# Exploring a nanobody interface with a TerB family protein

The target is a TerB family tellurite resistance protein from Winogradskyella.

Target sequence: MSEELLTRLGCLFYAIAKADNNLSFHEYFKLTEILEKHWQHIGETNIAYIKSKFNTLQENNAAAAACFNAFLEFLHQYPNLFDDEFKTLILKTANEIAYAYAKINKSELNFMARLSLEFKK

Starting nanobody, numbered sequentially along the chain: QVQLVESGGGLVQAGGSLRLSCAASGFTFPVSTDWWYRQAPGKEREWVAAILSSNGFTWYADSVKGRFTISRDNAKNTVYLQMNSLKPEDTAVYYCNVVDLDDDGETSDYWGQGTQVTVSA

Backbone model:
Amino acid sequence: MSEELLTRLGCLFYAIAKADNNLSFHEYFKLTEILEKHWQHIGETNIAYIKSKFNTLQENNAAAAACFNAFLEFLHQYPNLFDDEFKTLILKTANEIAYAYAKINKSELNFMARLSLEFKK
Amino acid sequence: QVQLVESGGGLVQAGGSLRLSCAASGFTFPVSTDWWYRQAPGKEREWVAAILSSNGFTWYADSVKGRFTISRDNAKNTVYLQMNSLKPEDTAVYYCNVVDLDDDGETSDYWGQGTQVTVSA
Repeated sequence: MSEELLTRLGCLFYAIAKADNNLSFHEYFKLTEILEKHWQHIGETNIAYIKSKFNTLQENNAAAAACFNAFLEFLHQYPNLFDDEFKTLILKTANEIAYAYAKINKSELNFMARLSLEFKK
Repeated sequence: QVQLVESGGGLVQAGGSLRLSCAASGFTFPVSTDWWYRQAPGKEREWVAAILSSNGFTWYADSVKGRFTISRDNAKNTVYLQMNSLKPEDTAVYYCNVVDLDDDGETSDYWGQGTQVTVSA
């Protein structure tokens, strides 16, 4: 996996999680558990890279919408990187991130709905 | 134009069950987030459950998790709320809310008129 793809995945997962505004130590462990559960096939170094980008965005208090759009721009530029199996994995991961924070709001579900729509294109 | 028609409310004893329905008519887009909200007298409206039409992912408020089930019949364009183990605290007007996404990612937000659910001790 390229560093750019890993960065854009970090942007996506951060955008989904940011709606809680309370990205604490416990929420970092939730992301780690989710990635280790479903993403072991990409290896520890790549998982660590995604987590590092997520943490940088959290430290900078980056805007969720901007980060979500950064993923969509990459998806539109390189659609061939995203086969159906990979899209399914991404959606499953995003849903687990959204559910882990317990306080679902319309902004998170709008991101989930938009992601689902874009993946069907 | 889109119309939401709610049904299934009523009076029920504590421990009982009700099934709410919300049928959407008119033109709809292929992806929506469907919501149930409720509002008890003197309280602010609160979300209860949500479902994403494209993949069937569901989310629940903590107060109803394990007791309520949201589901959707895409062929009938109808969302359901199965409410089991009802408590007096569930007494409220229940509202159906549908947020459609078009192909450009723009949203349209539709609300039903509400249906009363009353749970007696």

All structures and changes in binding described here are predictions, not measurements.

## L101V

What happens when L101, in the nanobody's CDR3 loop, shrinks to valine? Computed binding stays about the same. Leucine rests against target residues A113, R114 and L117, while the shorter valine reaches only the first two. The contact with L117 therefore seems dispensable here. The starting design remains the reference, the best design so far, from which each mutant is made.

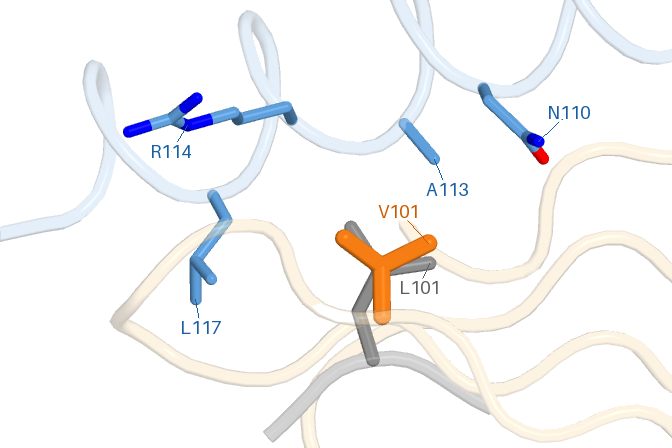
L101V beside target N110, A113, R114 and L117, with the old side chain gray, the new one orange and the target's residues blue. These views use one predicted model apiece and draw its polar contacts as dashes; only those that persist from model to model count as bonds in the text.

## W59I and N97Q

How does the binder fare with W59I in CDR2 and N97Q in CDR3? It is predicted to bind much more weakly. In the reference, W59 hydrogen-bonds to target N95 and lies against Y99, I104 and L109, while binder N97 hydrogen-bonds to target K106. The mutant cannot be placed reliably on the target. Losing the broad tryptophan ring is a plausible cause, but this pair does not separate the two swaps.

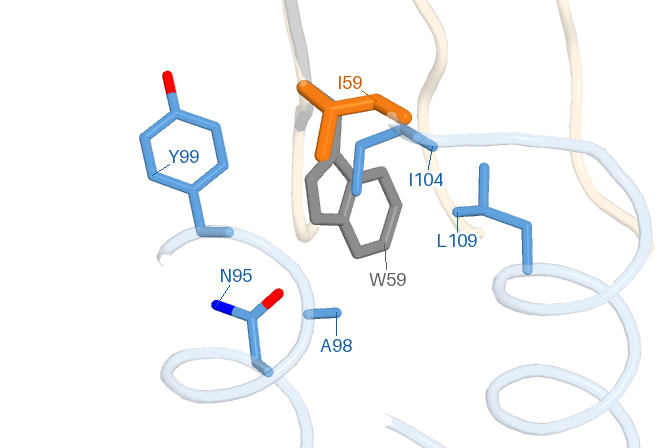
W59I, overlaid on the reference pose, with target N95, A98, Y99, I104 and L109.

## G105S

What follows from giving CDR3's G105 a serine side chain? The calculation disfavors it. Glycine only grazes target R114 and L117, and the mutant's position is uncertain, so contacts do not explain the result. The loop may need glycine's flexibility or small size.

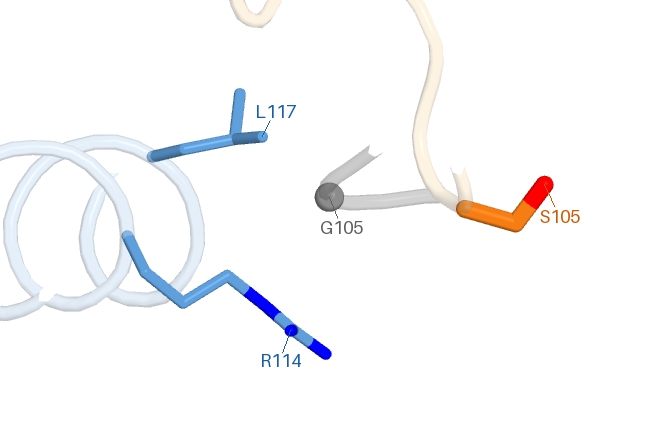
G105S, overlaid on the reference pose, with target R114 and L117.

## S54G and D103N

Does pairing S54G in CDR2 with D103N in CDR3 change the prediction? It makes little difference, and the reference stays. Binder S54 hydrogen-bonds to target S116, and binder D103 has a backbone hydrogen bond with target K121. Both bonds disappear, leaving G54 just brushing target K120 and N103 just brushing target L117. Neither bond looks essential, although the swaps could offset each other.

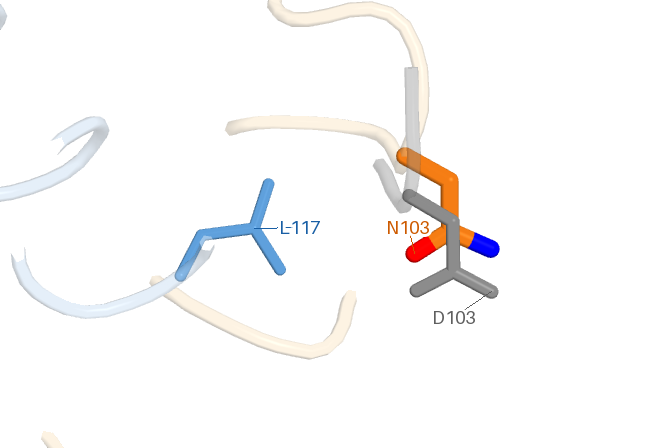
D103N beside target L117.

## S54T

What about threonine at binder position 54? The mutant performs on a par with the reference in silico and is not kept. Threonine retains a hydroxyl and the hydrogen bond to target S116, and it adds a backbone hydrogen bond with target K120. An extra bond in a model need not bring a predicted gain.

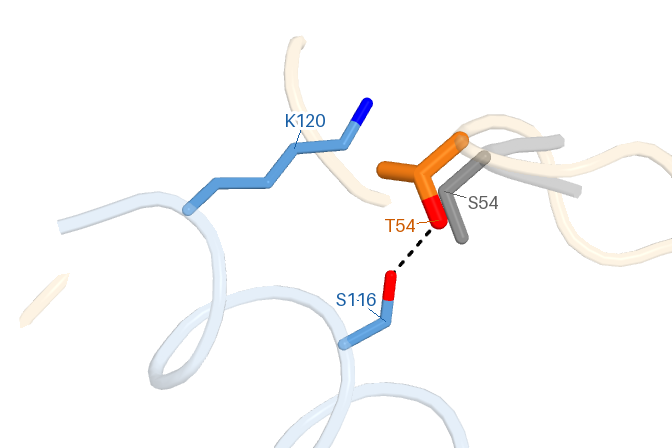
S54T with target S116 and K120.

## D109P

How does proline do in place of CDR3's D109? Computed binding goes down. The aspartate forms a salt bridge with target K106, a lysine also contacted by binder W35, Y37, N97 and V99. The mutant has no dependable modelled arrangement. Proline removes the negative charge and restricts the backbone, and either effect could account for the loss.

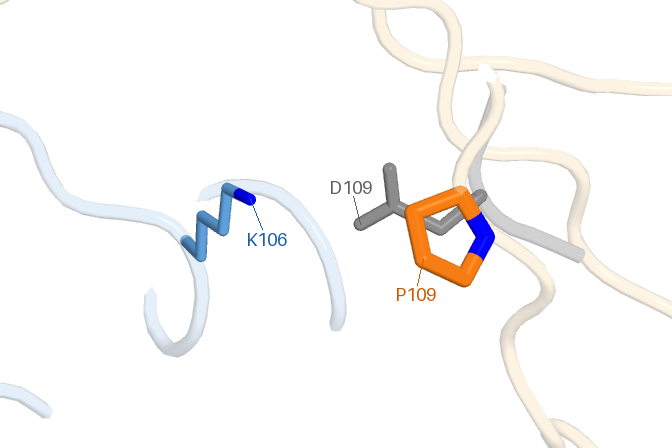
D109P with target K106.

## T33E and D103E

What if T33 in CDR1 and D103 in CDR3 both become glutamate? The pair underperforms in silico. Originally T33 sits against target L109, and D103 makes its backbone bond with target K121. The new contacts are unknown because the mutant's placement is unreliable. A charge beside a greasy leucine could be costly, but neither swap is tested alone.

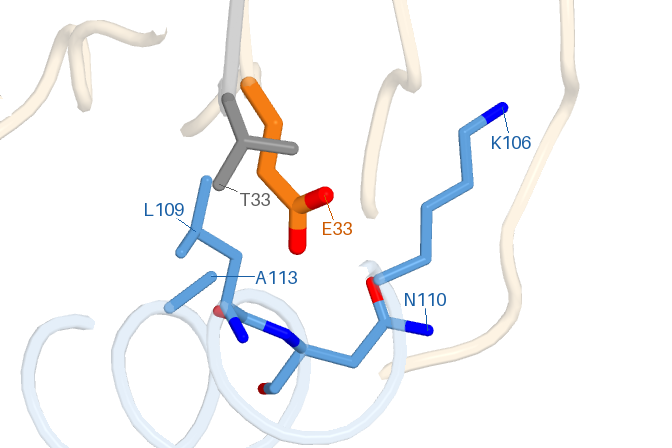
T33E among target K106, L109, N110 and A113.

## W59T

What does threonine do at binder position 59, with nothing else altered? It is strongly disfavored by the calculation, and no trustworthy pose emerges. Threonine is probably too small to span target Y99, I104 and L109 while bonding to N95, as tryptophan does. This single swap shows that W59 matters to the prediction, and it fits the earlier loss with isoleucine.

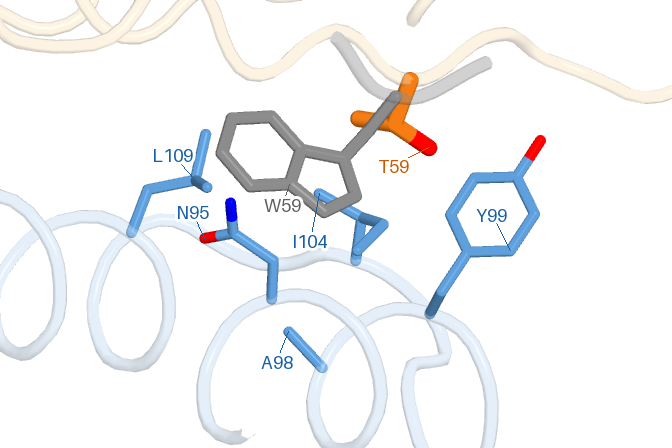
W59T, overlaid on the reference pose, with target N95, A98, Y99, I104 and L109.

## L52I

Does it matter whether CDR2 has leucine or isoleucine at position 52? Predicted binding is essentially unchanged, so leucine stays. Both isomers nestle against target M112 and A113, suggesting that this nonpolar patch accepts either branching pattern. Nearby, binder N55 gains a hydrogen bond to target S116, with no evident net benefit.

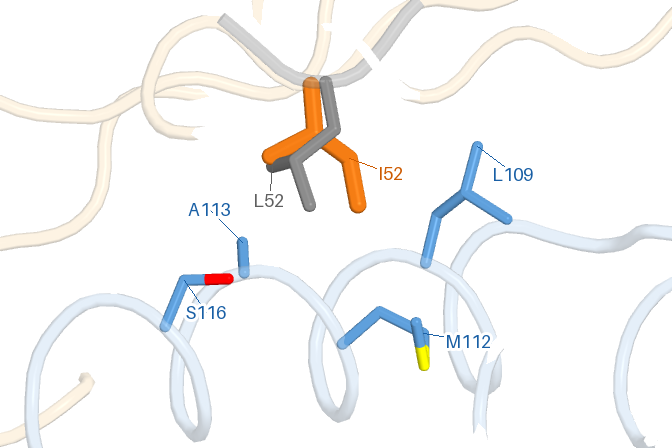
L52I with target L109, M112, A113 and S116.

## N55T

What comes of replacing CDR2's N55 with threonine? The mutant is predicted to bind more tightly and becomes the reference. Asparagine has no consistent contact with the target, and threonine only skims target S116, so direct contacts do not explain the gain. The branched side chain may help shape the loop. N55T is carried forward.

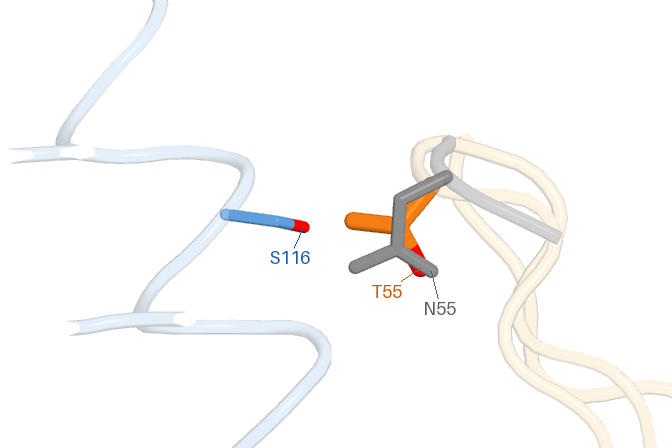
N55T beside target S116.

## P30A and D104S

How do P30A in CDR1 and D104S in CDR3 fare together? Computed binding holds roughly level, and the pair is not adopted. Neither proline nor alanine at position 30 engages the target steadily. D104 has a glancing contact with target R114, which serine loses. Both positions appear peripheral to the interface.

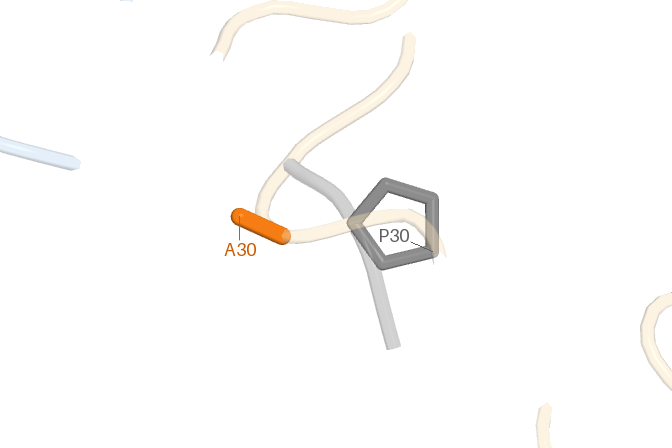
P30A, with no target residue close enough to be drawn.

## W35D

What is the effect of aspartate in place of CDR1's W35? The mutant is predicted to bind more weakly. Tryptophan covers target N105, K106 and L109, whereas aspartate hardly reaches L109 and forms no salt bridge with K106. Binder A50 picks up a contact with target L109, apparently too little to compensate. This site seems to need a broad surface more than another negative charge.

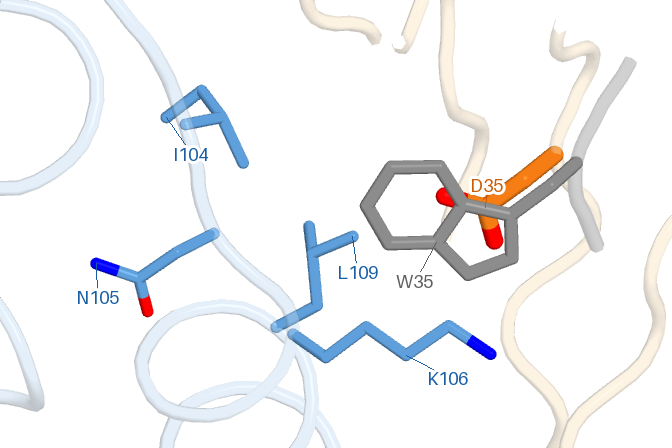
W35D with target I104, N105, K106 and L109.

## S54V

How does valine compare with serine at binder position 54? Computed binding goes down sharply. Valine presses against target S116 and K120, but the hydrogen bond to S116 is gone. The glycine mutant also lacks that bond and is tolerated, as is threonine, which resembles valine in shape. The likelier problem is thus nonpolar bulk beside polar target residues, with no hydroxyl to compensate. Those earlier mutants lack N55T, however, so the comparison is imperfect.

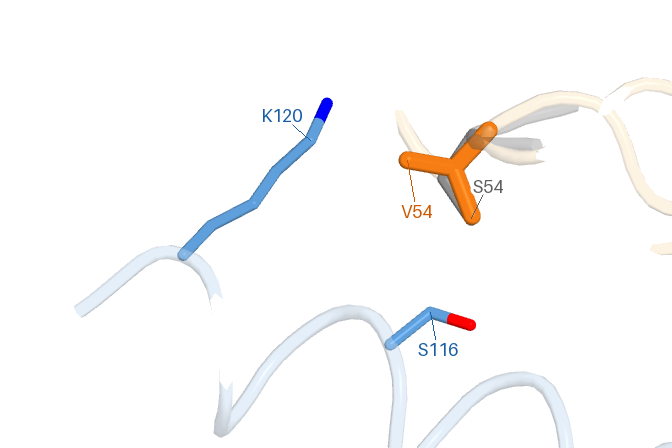
S54V with target S116 and K120.

## S54P

And what does proline do at the same position? It underperforms by a wide margin in silico. Serine's hydrogen bond to target S116 gives way to a faint touch. Like valine, proline brings nonpolar atoms to a polar spot, and its ring may also distort CDR2. The reference keeps serine.

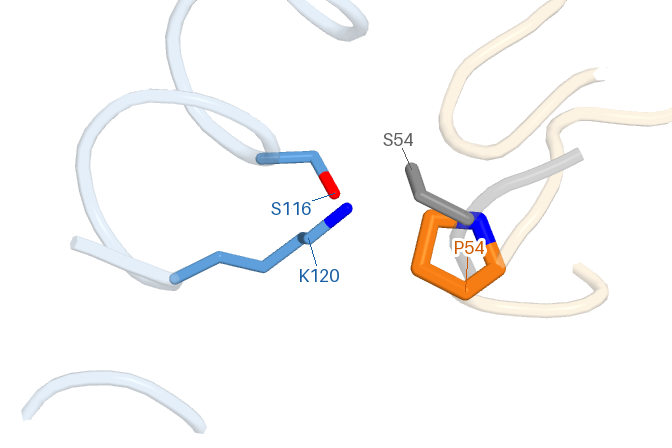
S54P with target S116 and K120.

## P30A and L101M

What happens when P30A is combined with methionine at binder position 101? The calculation favors the pair, and both swaps enter the reference. Position 30 still makes no lasting target contact. In the preceding reference, L101 touches target A113 and R114, while the longer, flexible methionine also reaches N110 and L117. That wider coverage and the neutral result of P30A with D104S point toward methionine, although no mutant isolates its effect.

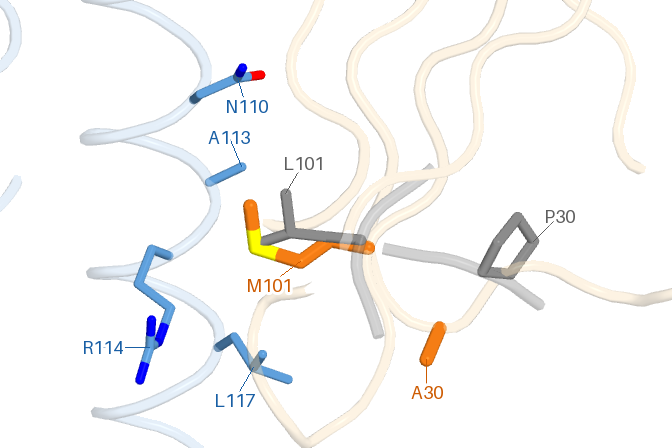
L101M and P30A, with target N110, A113, R114 and L117.

## T33V

What results from swapping CDR1's T33 for valine? The mutant outperforms the reference in silico and replaces it. Both side chains lean on target L109, but valine has a methyl where threonine has a hydroxyl. The partner is unchanged, so the gain probably reflects a better nonpolar match. That reading also fits the loss with the pair containing T33E.

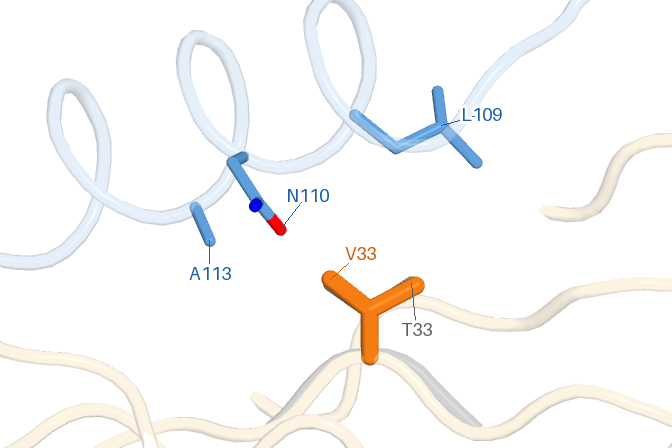
T33V with target L109, N110 and A113.

## P30A, T33V, N55T and L101M together

The best design overall carries these four swaps. It is predicted to bind much more tightly than the starting nanobody, and its interface is modelled with confidence.

Final sequence: QVQLVESGGGLVQAGGSLRLSCAASGFTFAVSVDWWYRQAPGKEREWVAAILSSTGFTWYADSVKGRFTISRDNAKNTVYLQMNSLKPEDTAVYYCNVVDMDDDGETSDYWGQGTQVTVSA

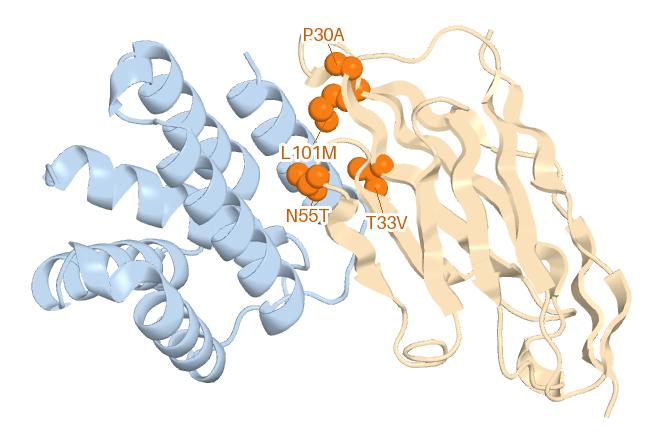
The whole final complex, with the target pale blue, the binder pale orange and the side chains that differ from the start as orange spheres.

## What this target wants from a binder

The predictions favor large aromatic side chains around target I104 and L109. Binder W35 and W59 contact both in the final model, and W59 also hydrogen-bonds to target N95. Small polar replacements are disfavored at either position. Binder D109 and N97 supply a salt bridge and a hydrogen bond to target K106 and look worth keeping, though N97 is never changed alone.

Nonpolar side chains suit the helical stretch from target L109 to L117. The calculation favors valine at binder position 33, accepts leucine or isoleucine at 52, and favors methionine at 101 when paired with alanine at 30. Near target S116, it accepts serine or threonine at binder position 54 and prefers threonine to asparagine at 55.

On the binder, the predictions argue against valine or proline at 54, proline at 109, serine in place of G105 and, less certainly, a negative charge at 33. Overall, they appear to reward matching each side chain's size and polarity to its patch of the target more than simply adding hydrogen bonds.